# Side-chain swaps in a nanobody against the toxin HicA

The target was the bacterial toxin HicA: MPKLKTLSGSDIIKILAIFGFTIKSQKGSHVKLSRTDGNIEQILTIPHHKELDKGTLKAIFRQASRFISESTLYPHFYSE

The starting binder was a 112-residue nanobody: EVQLVESGGGLVQAGGSLRLSCVASGITLSGNAVAWYRQPPGNERDWVATIIDDSTYYADSVKGRFTVSRDNAKNTLYLQMNSLEPEDTATYYCWDQKYKIWGQGTLVTVSS

Computed backbone of the complex, before any changes:
């Protein structure tokens, strides 16, 4: 059974940067990331904490999967 | 002295092809996430493609037309661009995620 990795907010930022998401702004403990492809801007907001609980990580995975295919994103969040 | 130097840009007709190069010095590209970005005139810098280890990732607008690759022996990142369209006109930049450095850019102009 694949295991969800232990990931910080900084780890998530690094993962999403692989797919072109860069920091657009920060408000409190949350960081807004965006990437642009032509006229379309794609935005993700994530909590920037040292450790994220499993529920939060799964929510981030779901939100990011709107823009990055699940099969592509999966190995960055789950280990075998 | 760390730098990334892009080359291979120029004027090309729609439907044509170009290959861009990004030569790194002072750092080793292997093992890093290294990417191509492009900045159309008057717009923000758009992500194009990333290579990390043997994995490649592409923006939807370039999938199937562009191929990113790396020659570790030459410490060089490449971008093969096929089926070019006028909307591909931009300054293309090389980016290294580990060292957070940009190249100076190479201009690609695609005419109709």
């Amino acid at each position: 059974m694949p295991k969800l990795k232990t990931l910080s907010g900084s780890d998530i930022i690094k993962i999403l940067a692989i797919f072109g998401f860069t920091i657009k702004s920060q408000k409190g403990s949350h960081v807004k990331l965006s990437r642009t492809d032509g006229n379309i801007e794609q935005i993700l907001t994530i909590p920037h904490h040292k450790e994220l609980d499993k529920g939060t990580l799964k929510a981030i995975f779901r939100q990011a999967s709107r823009f990055i295919s699940e099969s592509t994103l999966y190995p960055h969040f789950y280990s075998e | 002295e760390v730098q990334l130097v892009e080359s291979g840009g120029g004027l090309v007709q729609a439907g044509g092809s170009l290959r861009l190069s990004c030569v790194a010095s002072g750092i080793t590209l292997s093992g890093n996430a290294v990417a191509w970005y492009r900045q159309p005139p008057g717009n923000e810098r758009d992500w194009v493609a990333t290579i990390i280890d043997d994995s490649t990732y592409y923006a939807d607008s370039v999938k199937g037309r562009f191929t990113v690759s790396r020659d570790n022996a030459k410490n060089t990142l490449y971008l093969q661009m096929n089926s070019l369209e006028p909307e591909d006109t931009a300054t293309y930049y090389c980016w290294d995620q580990k060292y957070k450095i940009w190249g100076q850019g190479t201009l690609v102009t695609v005419s109709s």

The site on HicA ran from a helix carrying K14, A17, I18 and F19, through a loop at G20, to strands bearing T22, T36 and D37, with T72 and H76 nearby. The nanobody's CDR2 and CDR3 loops met the helix. In its framework, W47 lay against target F19 and G20, and S61 hydrogen-bonded to target D37.

Residues are numbered sequentially along each chain, without an antibody numbering scheme. A script made each variant from the best design so far, called the parent. All structures and binding effects described here were predicted by computer, and none was measured in a laboratory.

1. The swap I52Y replaced a CDR2 isoleucine that had no lasting contact with HicA. In the prediction it seemed to help binding, and the variant became the parent. The tyrosine rested against target I18, probably because its longer, aromatic side chain could reach a hydrophobic surface that isoleucine could not. Elsewhere, binder W47 gained a backbone hydrogen bond with target T36, while binder Y57 lost its hydrogen bond to target H76.

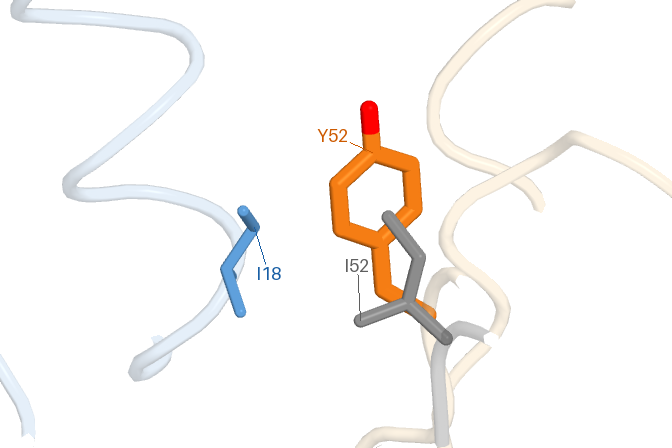
I52Y beside target I18, with the old side chain in gray, the new one in orange and the target in blue. Dashes in these pictures mark polar contacts in a single prediction; only those that persist from model to model count as bonds in the text.

2. A33T in CDR1 came with Y52I and Y57F in CDR2. In the parent, A33 grazed target I18, Y52 leaned on it, and Y57 covered target I18, F19 and T72. Predicted affinity went down sharply, and the parent was kept. The variant could not be placed reliably on HicA. Undoing the helpful tyrosine at 52 may have contributed, but the effects of the three swaps could not be separated.

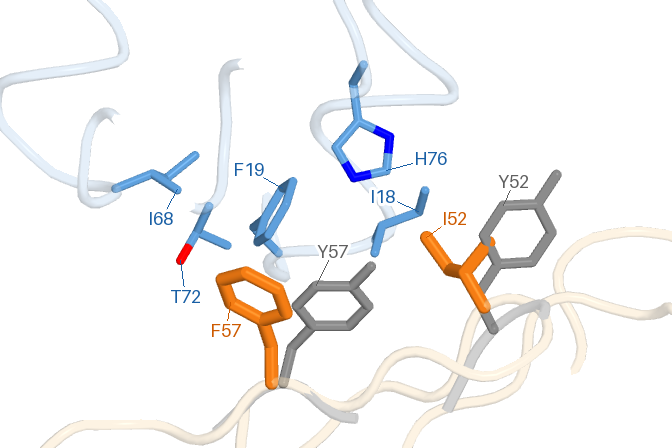
Y57F and Y52I laid onto the parent's pose, with target I18, F19, I68, T72 and H76.

3. T50I, Y52F and Y57R changed the CDR2 residues gathered around target I18. T50 touched that residue and hydrogen-bonded to its backbone, Y52 lay against it, and Y57 also reached target F19 and T72. With these swaps, the modelled complex was much weaker and had no trustworthy binding geometry. Losing the threonine hydroxyl and bringing a charged arginine to a hydrophobic patch were both plausible costs.

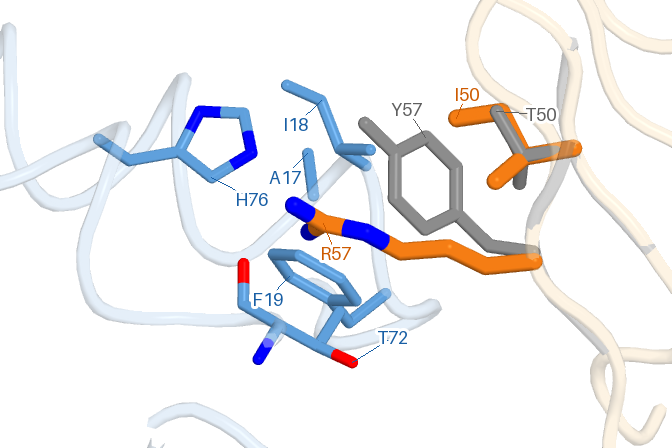
Y57R and T50I overlaid on the parent's pose, near target A17, I18, F19, T72 and H76.

4. Y57N alone exchanged the ring lying across target I18, F19 and T72 for a short, polar amide. The variant was predicted to associate far less readily than the parent, and its position on HicA was uncertain. This parent apparently depended on the broad surface of the tyrosine to cover that patch.

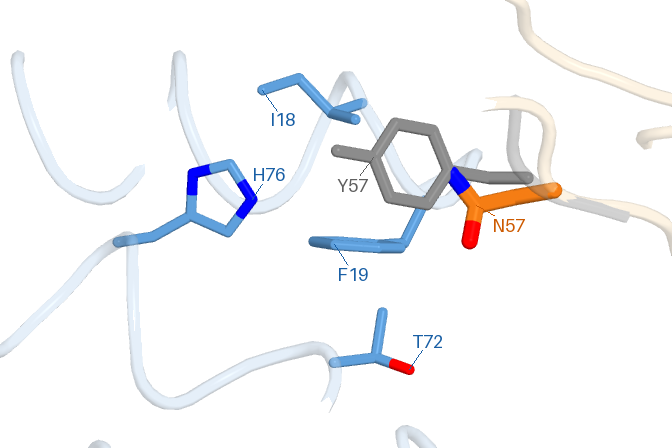
Y57N with target I18, F19, T72 and H76.

5. A33V was paired with Q97N in CDR3. A33 only brushed target I18, while Q97 lay against target A17 and hydrogen-bonded to the backbone of target K14. Carrying both swaps, the computed complex appeared more stable, and it became the new parent. V33 fitted against target K14, A17 and I18, whereas the shorter N97 hardly reached A17. Binder Y52 gained a hydrogen bond to target K14, and framework Y37 and E44 settled against target G20 and T36, respectively. Binder E44 also left the like-charged target E41, although the hydrogen bonds from binder W47 and S61 were lost. Valine filling a gap beside the helix seemed a likely benefit, but this variant did not isolate it.

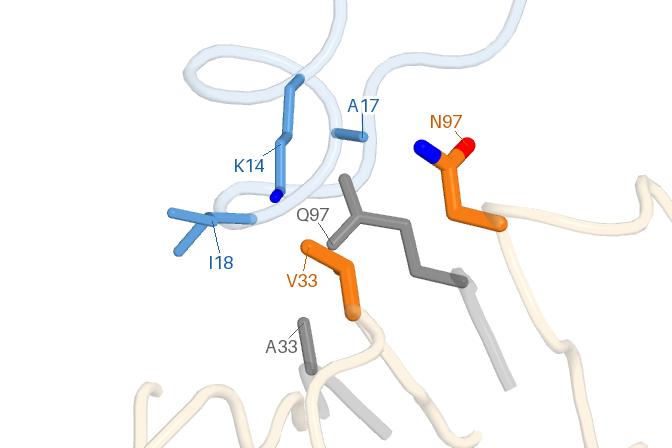
A33V and Q97N with target K14, A17 and I18.

6. G31T, Y52F and N97T made one change in each CDR. G31 had no regular partner, Y52 touched target K14 and I18 and hydrogen-bonded to K14, and N97 skimmed target A17. Together the swaps seemed to hurt predicted binding badly. T31 still made no lasting contact, and T97 still only skimmed A17. F52 kept target I18 but lost K14, and binder V33 slipped off K14 and A17. Phenylalanine lacks the hydroxyl needed for that hydrogen bond, which may have loosened the hold on the helix, though the other swaps could share the blame.

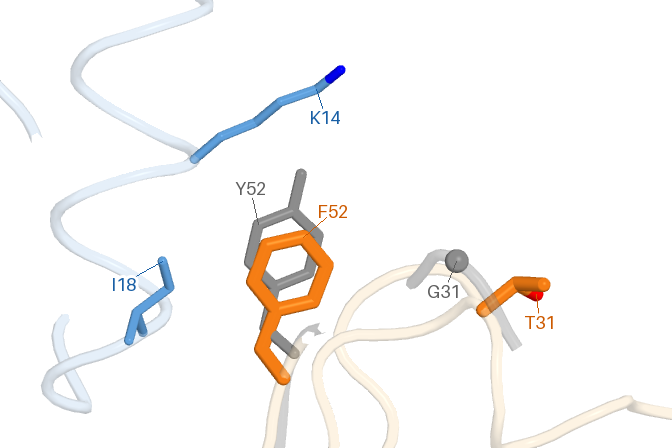
Y52F and G31T with target K14 and I18.

7. T50N, Y52L and Y57W were all in CDR2. T50 was hydrogen-bonded to the backbone of target I18 and Y52 to target K14, while Y57 now lay against target I18, F19 and H76. Under these swaps, expected affinity fell steeply. No dependable bound structure emerged, so there were no contacts to show which change mattered.

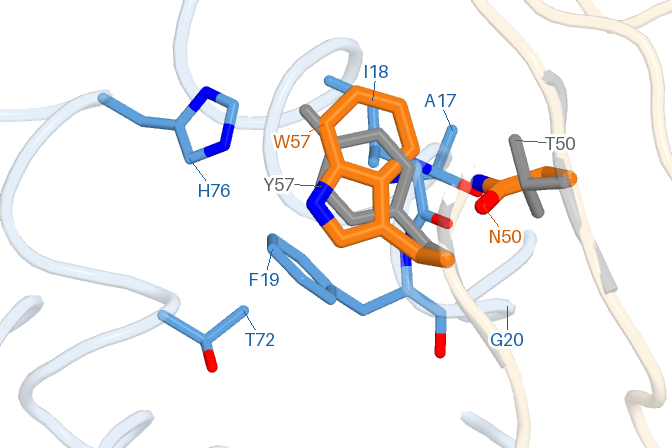
Y57W and T50N laid onto the parent's pose, with target A17, I18, F19, G20, T72 and H76.

8. T50V and Y57L put aliphatic side chains in place of the threonine bonded to target I18 and the tyrosine on target I18, F19 and H76. When they were introduced, the predicted complex was far weaker, with no clear placement of the nanobody. Valine is about the size of threonine but has no hydroxyl, and leucine has no flat ring. Hydrophobic character alone was apparently not enough for this pair of positions.

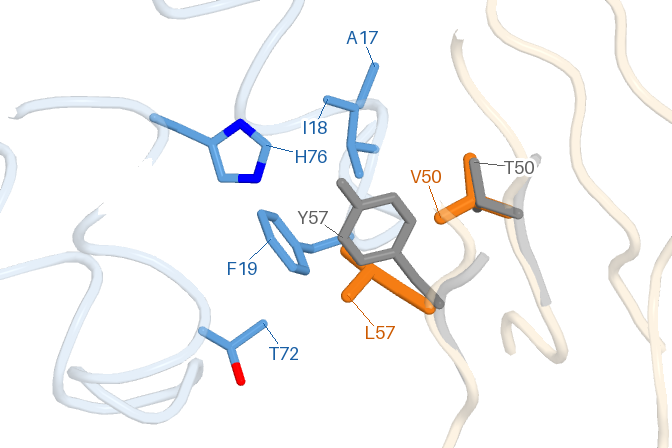
Y57L and T50V superimposed on the parent's pose, beside target A17, I18, F19, T72 and H76.

9. W95H shrank the CDR3 tryptophan that rested on target T22. The variant was computed to associate about as readily as the parent, which stayed in place. Histidine made only glancing contact with T22, suggesting that a smaller aromatic ring could serve here without close packing on that residue.

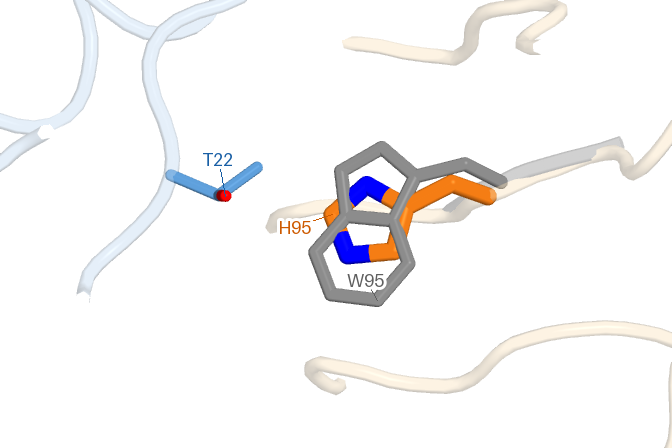
W95H beside target T22.

10. W95T replaced the same tryptophan on target T22 with a small, branched side chain. The modelled complex appeared less stable than the parent. Threonine made no sustained contact with HicA, so it probably lacked the reach or the flat surface that tryptophan and histidine offered.

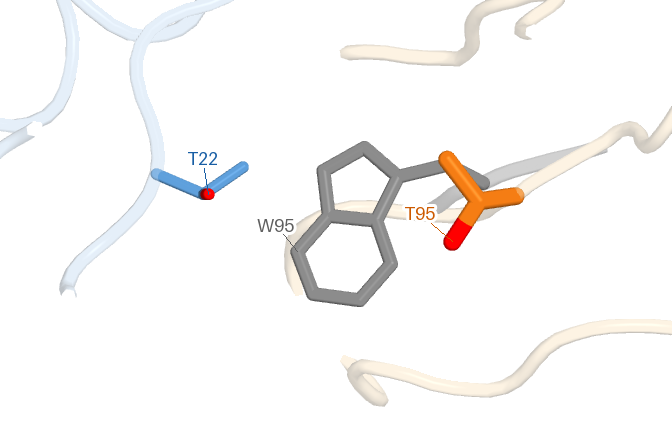
W95T beside target T22.

11. Y52I and Y57F altered the tyrosine on target K14 and I18 and the tyrosine on target I18, F19 and H76. The pair seemed to hurt binding severely in the prediction, and the bound arrangement was unresolved. Isoleucine at 52 had failed to engage HicA in the starting design, making it a reasonable suspect, but the missing hydroxyl at 57 could also have counted.

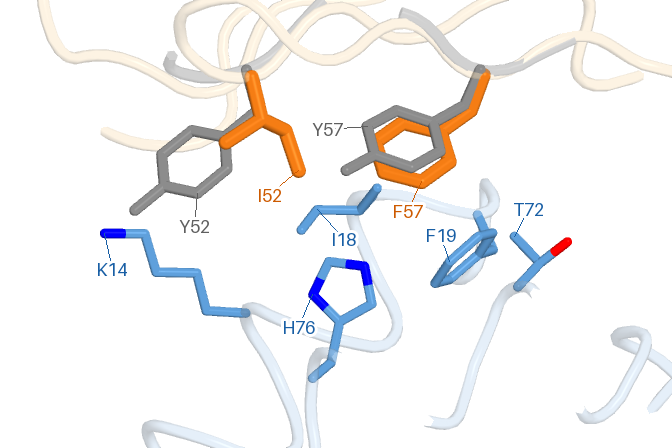
Y57F and Y52I laid onto the parent's pose, with target K14, I18, F19, T72 and H76.

12. T50L changed only the threonine that touched target I18 and hydrogen-bonded to its backbone. Computed affinity dropped a long way, and the nanobody had no convincing position on HicA. Here the loss could be assigned to position 50 itself. Leucine is bulkier and has no hydroxyl, so it likely fitted poorly this close to the backbone at the end of the helix.

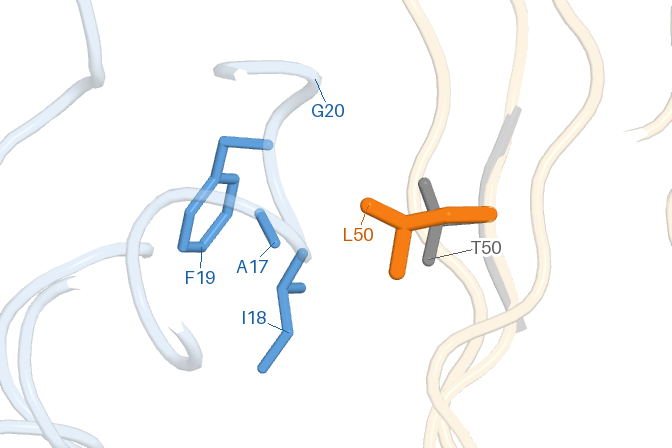
T50L overlaid on the parent's pose, near target A17, I18, F19 and G20.

13. V33T put a hydroxyl in place of a methyl group on the valine nestled against target K14, A17 and I18. With this swap, the predicted complex was weaker. T33 held on to I18 alone, and binder Y52 lost both its packing and its hydrogen bond with target K14. Because the two side chains have nearly the same shape, the result suggested that this spot preferred a nonpolar surface.

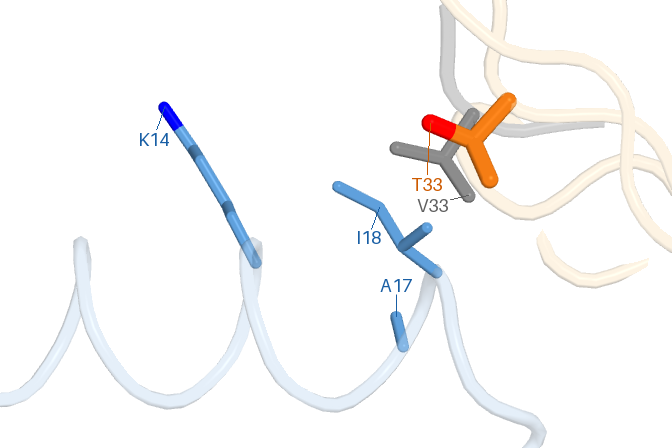
V33T with target K14, A17 and I18.

14. G31E, T50W and Y52K replaced a glycine with no stable target contact, the threonine on target I18, and the tyrosine on target K14 and I18. The variant was expected to associate far less readily than the parent, and no reliable complex was found. Tryptophan may have been too large for position 50, and a lysine at 52 may have been repelled by target K14, but neither was tested alone.

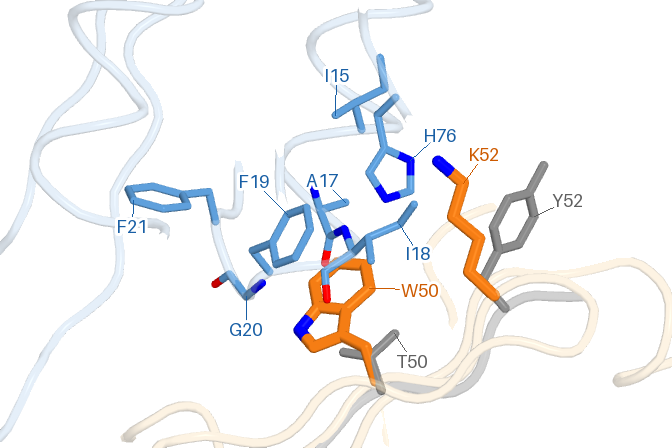
T50W and Y52K laid onto the parent's pose, with target I15, A17, I18, F19, G20, F21 and H76.

15. T50A and Y57S trimmed the threonine bonded to target I18 and the tyrosine spanning target I18, F19 and H76. Carrying them, the modelled complex appeared much less stable. A50 still touched I18 but made no hydrogen bond, while S57 bonded to the I18 backbone and touched F19. Binder V33 lost its contact with target K14. The serine's new bond apparently did not make up for what the smaller side chains gave away.

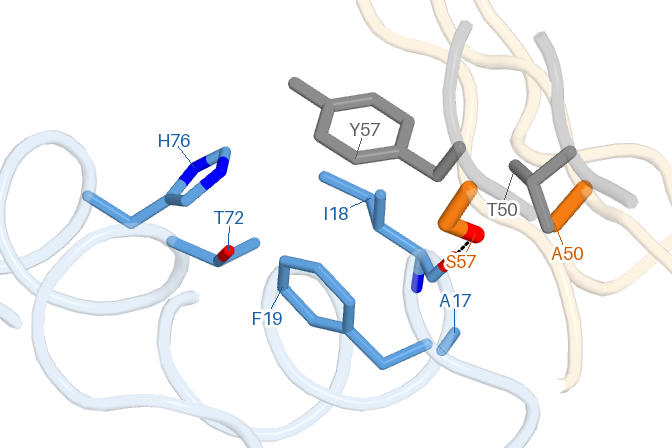
Y57S and T50A with target A17, I18, F19, T72 and H76.

16. W95D exchanged the tryptophan on target T22 for a short, negatively charged side chain. It seemed to do great harm to predicted binding. D95 found no lasting partner, and binder Y37 came off target G20. A new hydrogen bond from binder E44 to target T36 and a contact between binder K100 and target I23 did not compensate. Threonine had also lost T22 at a smaller cost, so the charge probably added a penalty of its own.

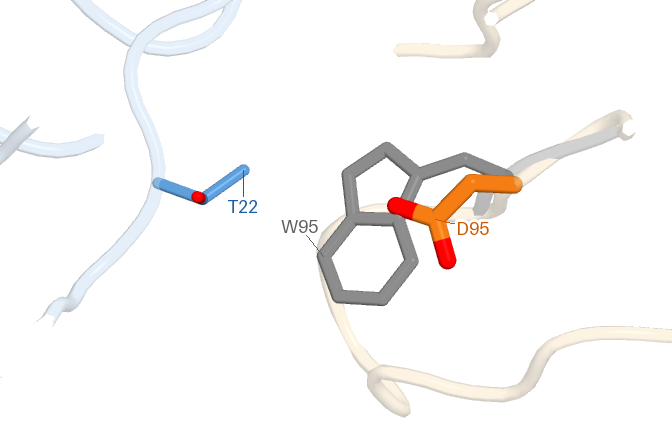
W95D beside target T22.

17. D54G and Y57N in CDR2 came with N97Q in CDR3. D54 had no persistent contact, Y57 lay on target I18, F19 and H76, and N97 just brushed target A17. Under these swaps, predicted affinity went up, and the variant became the parent. The restored Q97 lay against target K14 and A17, N57 kept only target F19, and G54 remained unengaged. Binder Y37 gained contact with target T22. Against that, binder Y52 lost its hydrogen bond to target K14, and binder E44 and D46 sat near the like charges of target E41 and D37. Y57N had been very damaging alone in variant 4, so its setting evidently mattered. Perhaps V33 and Q97 now secured the helix, or glycine let CDR2 adjust, but the contacts did not settle the question.

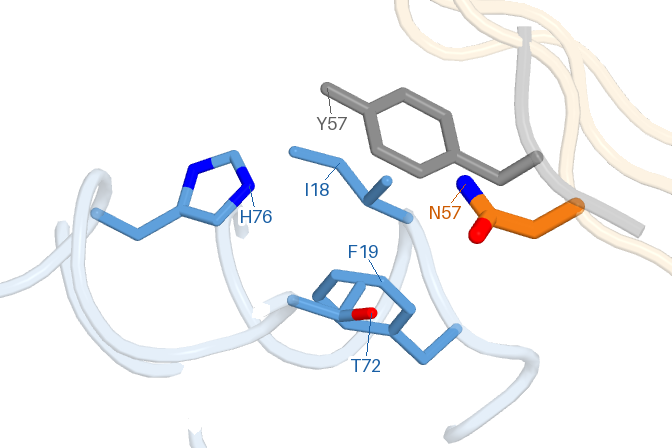
Y57N beside target I18, F19, T72 and H76.

Variant 17 was the best design overall and was predicted to bind far better than the start. It carried A33V, I52Y, D54G and Y57N, with position 97 back at its original glutamine, and its interface was modelled with confidence.

Its sequence was: EVQLVESGGGLVQAGGSLRLSCVASGITLSGNVVAWYRQPPGNERDWVATIYDGSTNYADSVKGRFTVSRDNAKNTLYLQMNSLEPEDTATYYCWDQKYKIWGQGTLVTVSS

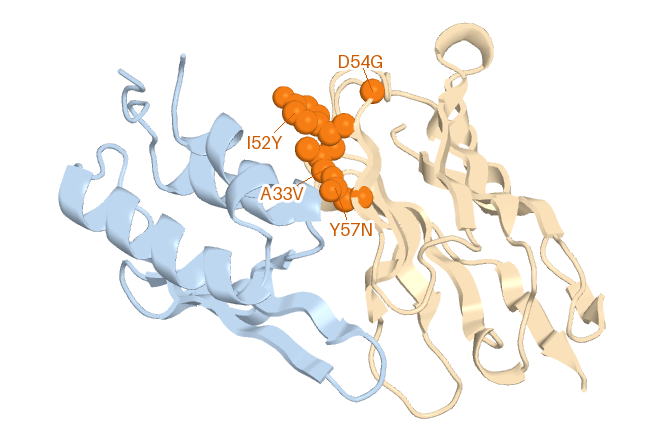
The whole final complex, with HicA in pale blue, the nanobody in pale orange and the side chains that differ from the start as orange spheres.

For HicA, the predictions favored a binder that covered the helix face formed by target K14, A17 and I18. That meant a nonpolar valine at binder position 33, a compact threonine at 50 and a tyrosine at 52. Glutamine at 97 reached the same helix, though its contribution was never isolated, and position 95, beside target T22, did best with an aromatic ring. Position 57, on target F19, depended on its surroundings: tyrosine served in most parents, and asparagine was tolerated only alongside other changes. The unedited framework completed the interface, with binder Y37 and W47 around target G20, and binder D46, W47 and S61 along target R35 to G38.

The predictions disfavored a polar threonine at 33, a bulkier leucine at 50, and a short side chain at 95, especially an acidic one. Every variant that gave up T50 or Y52 was predicted to bind far worse, so although most of those carried other swaps too, both residues looked worth keeping.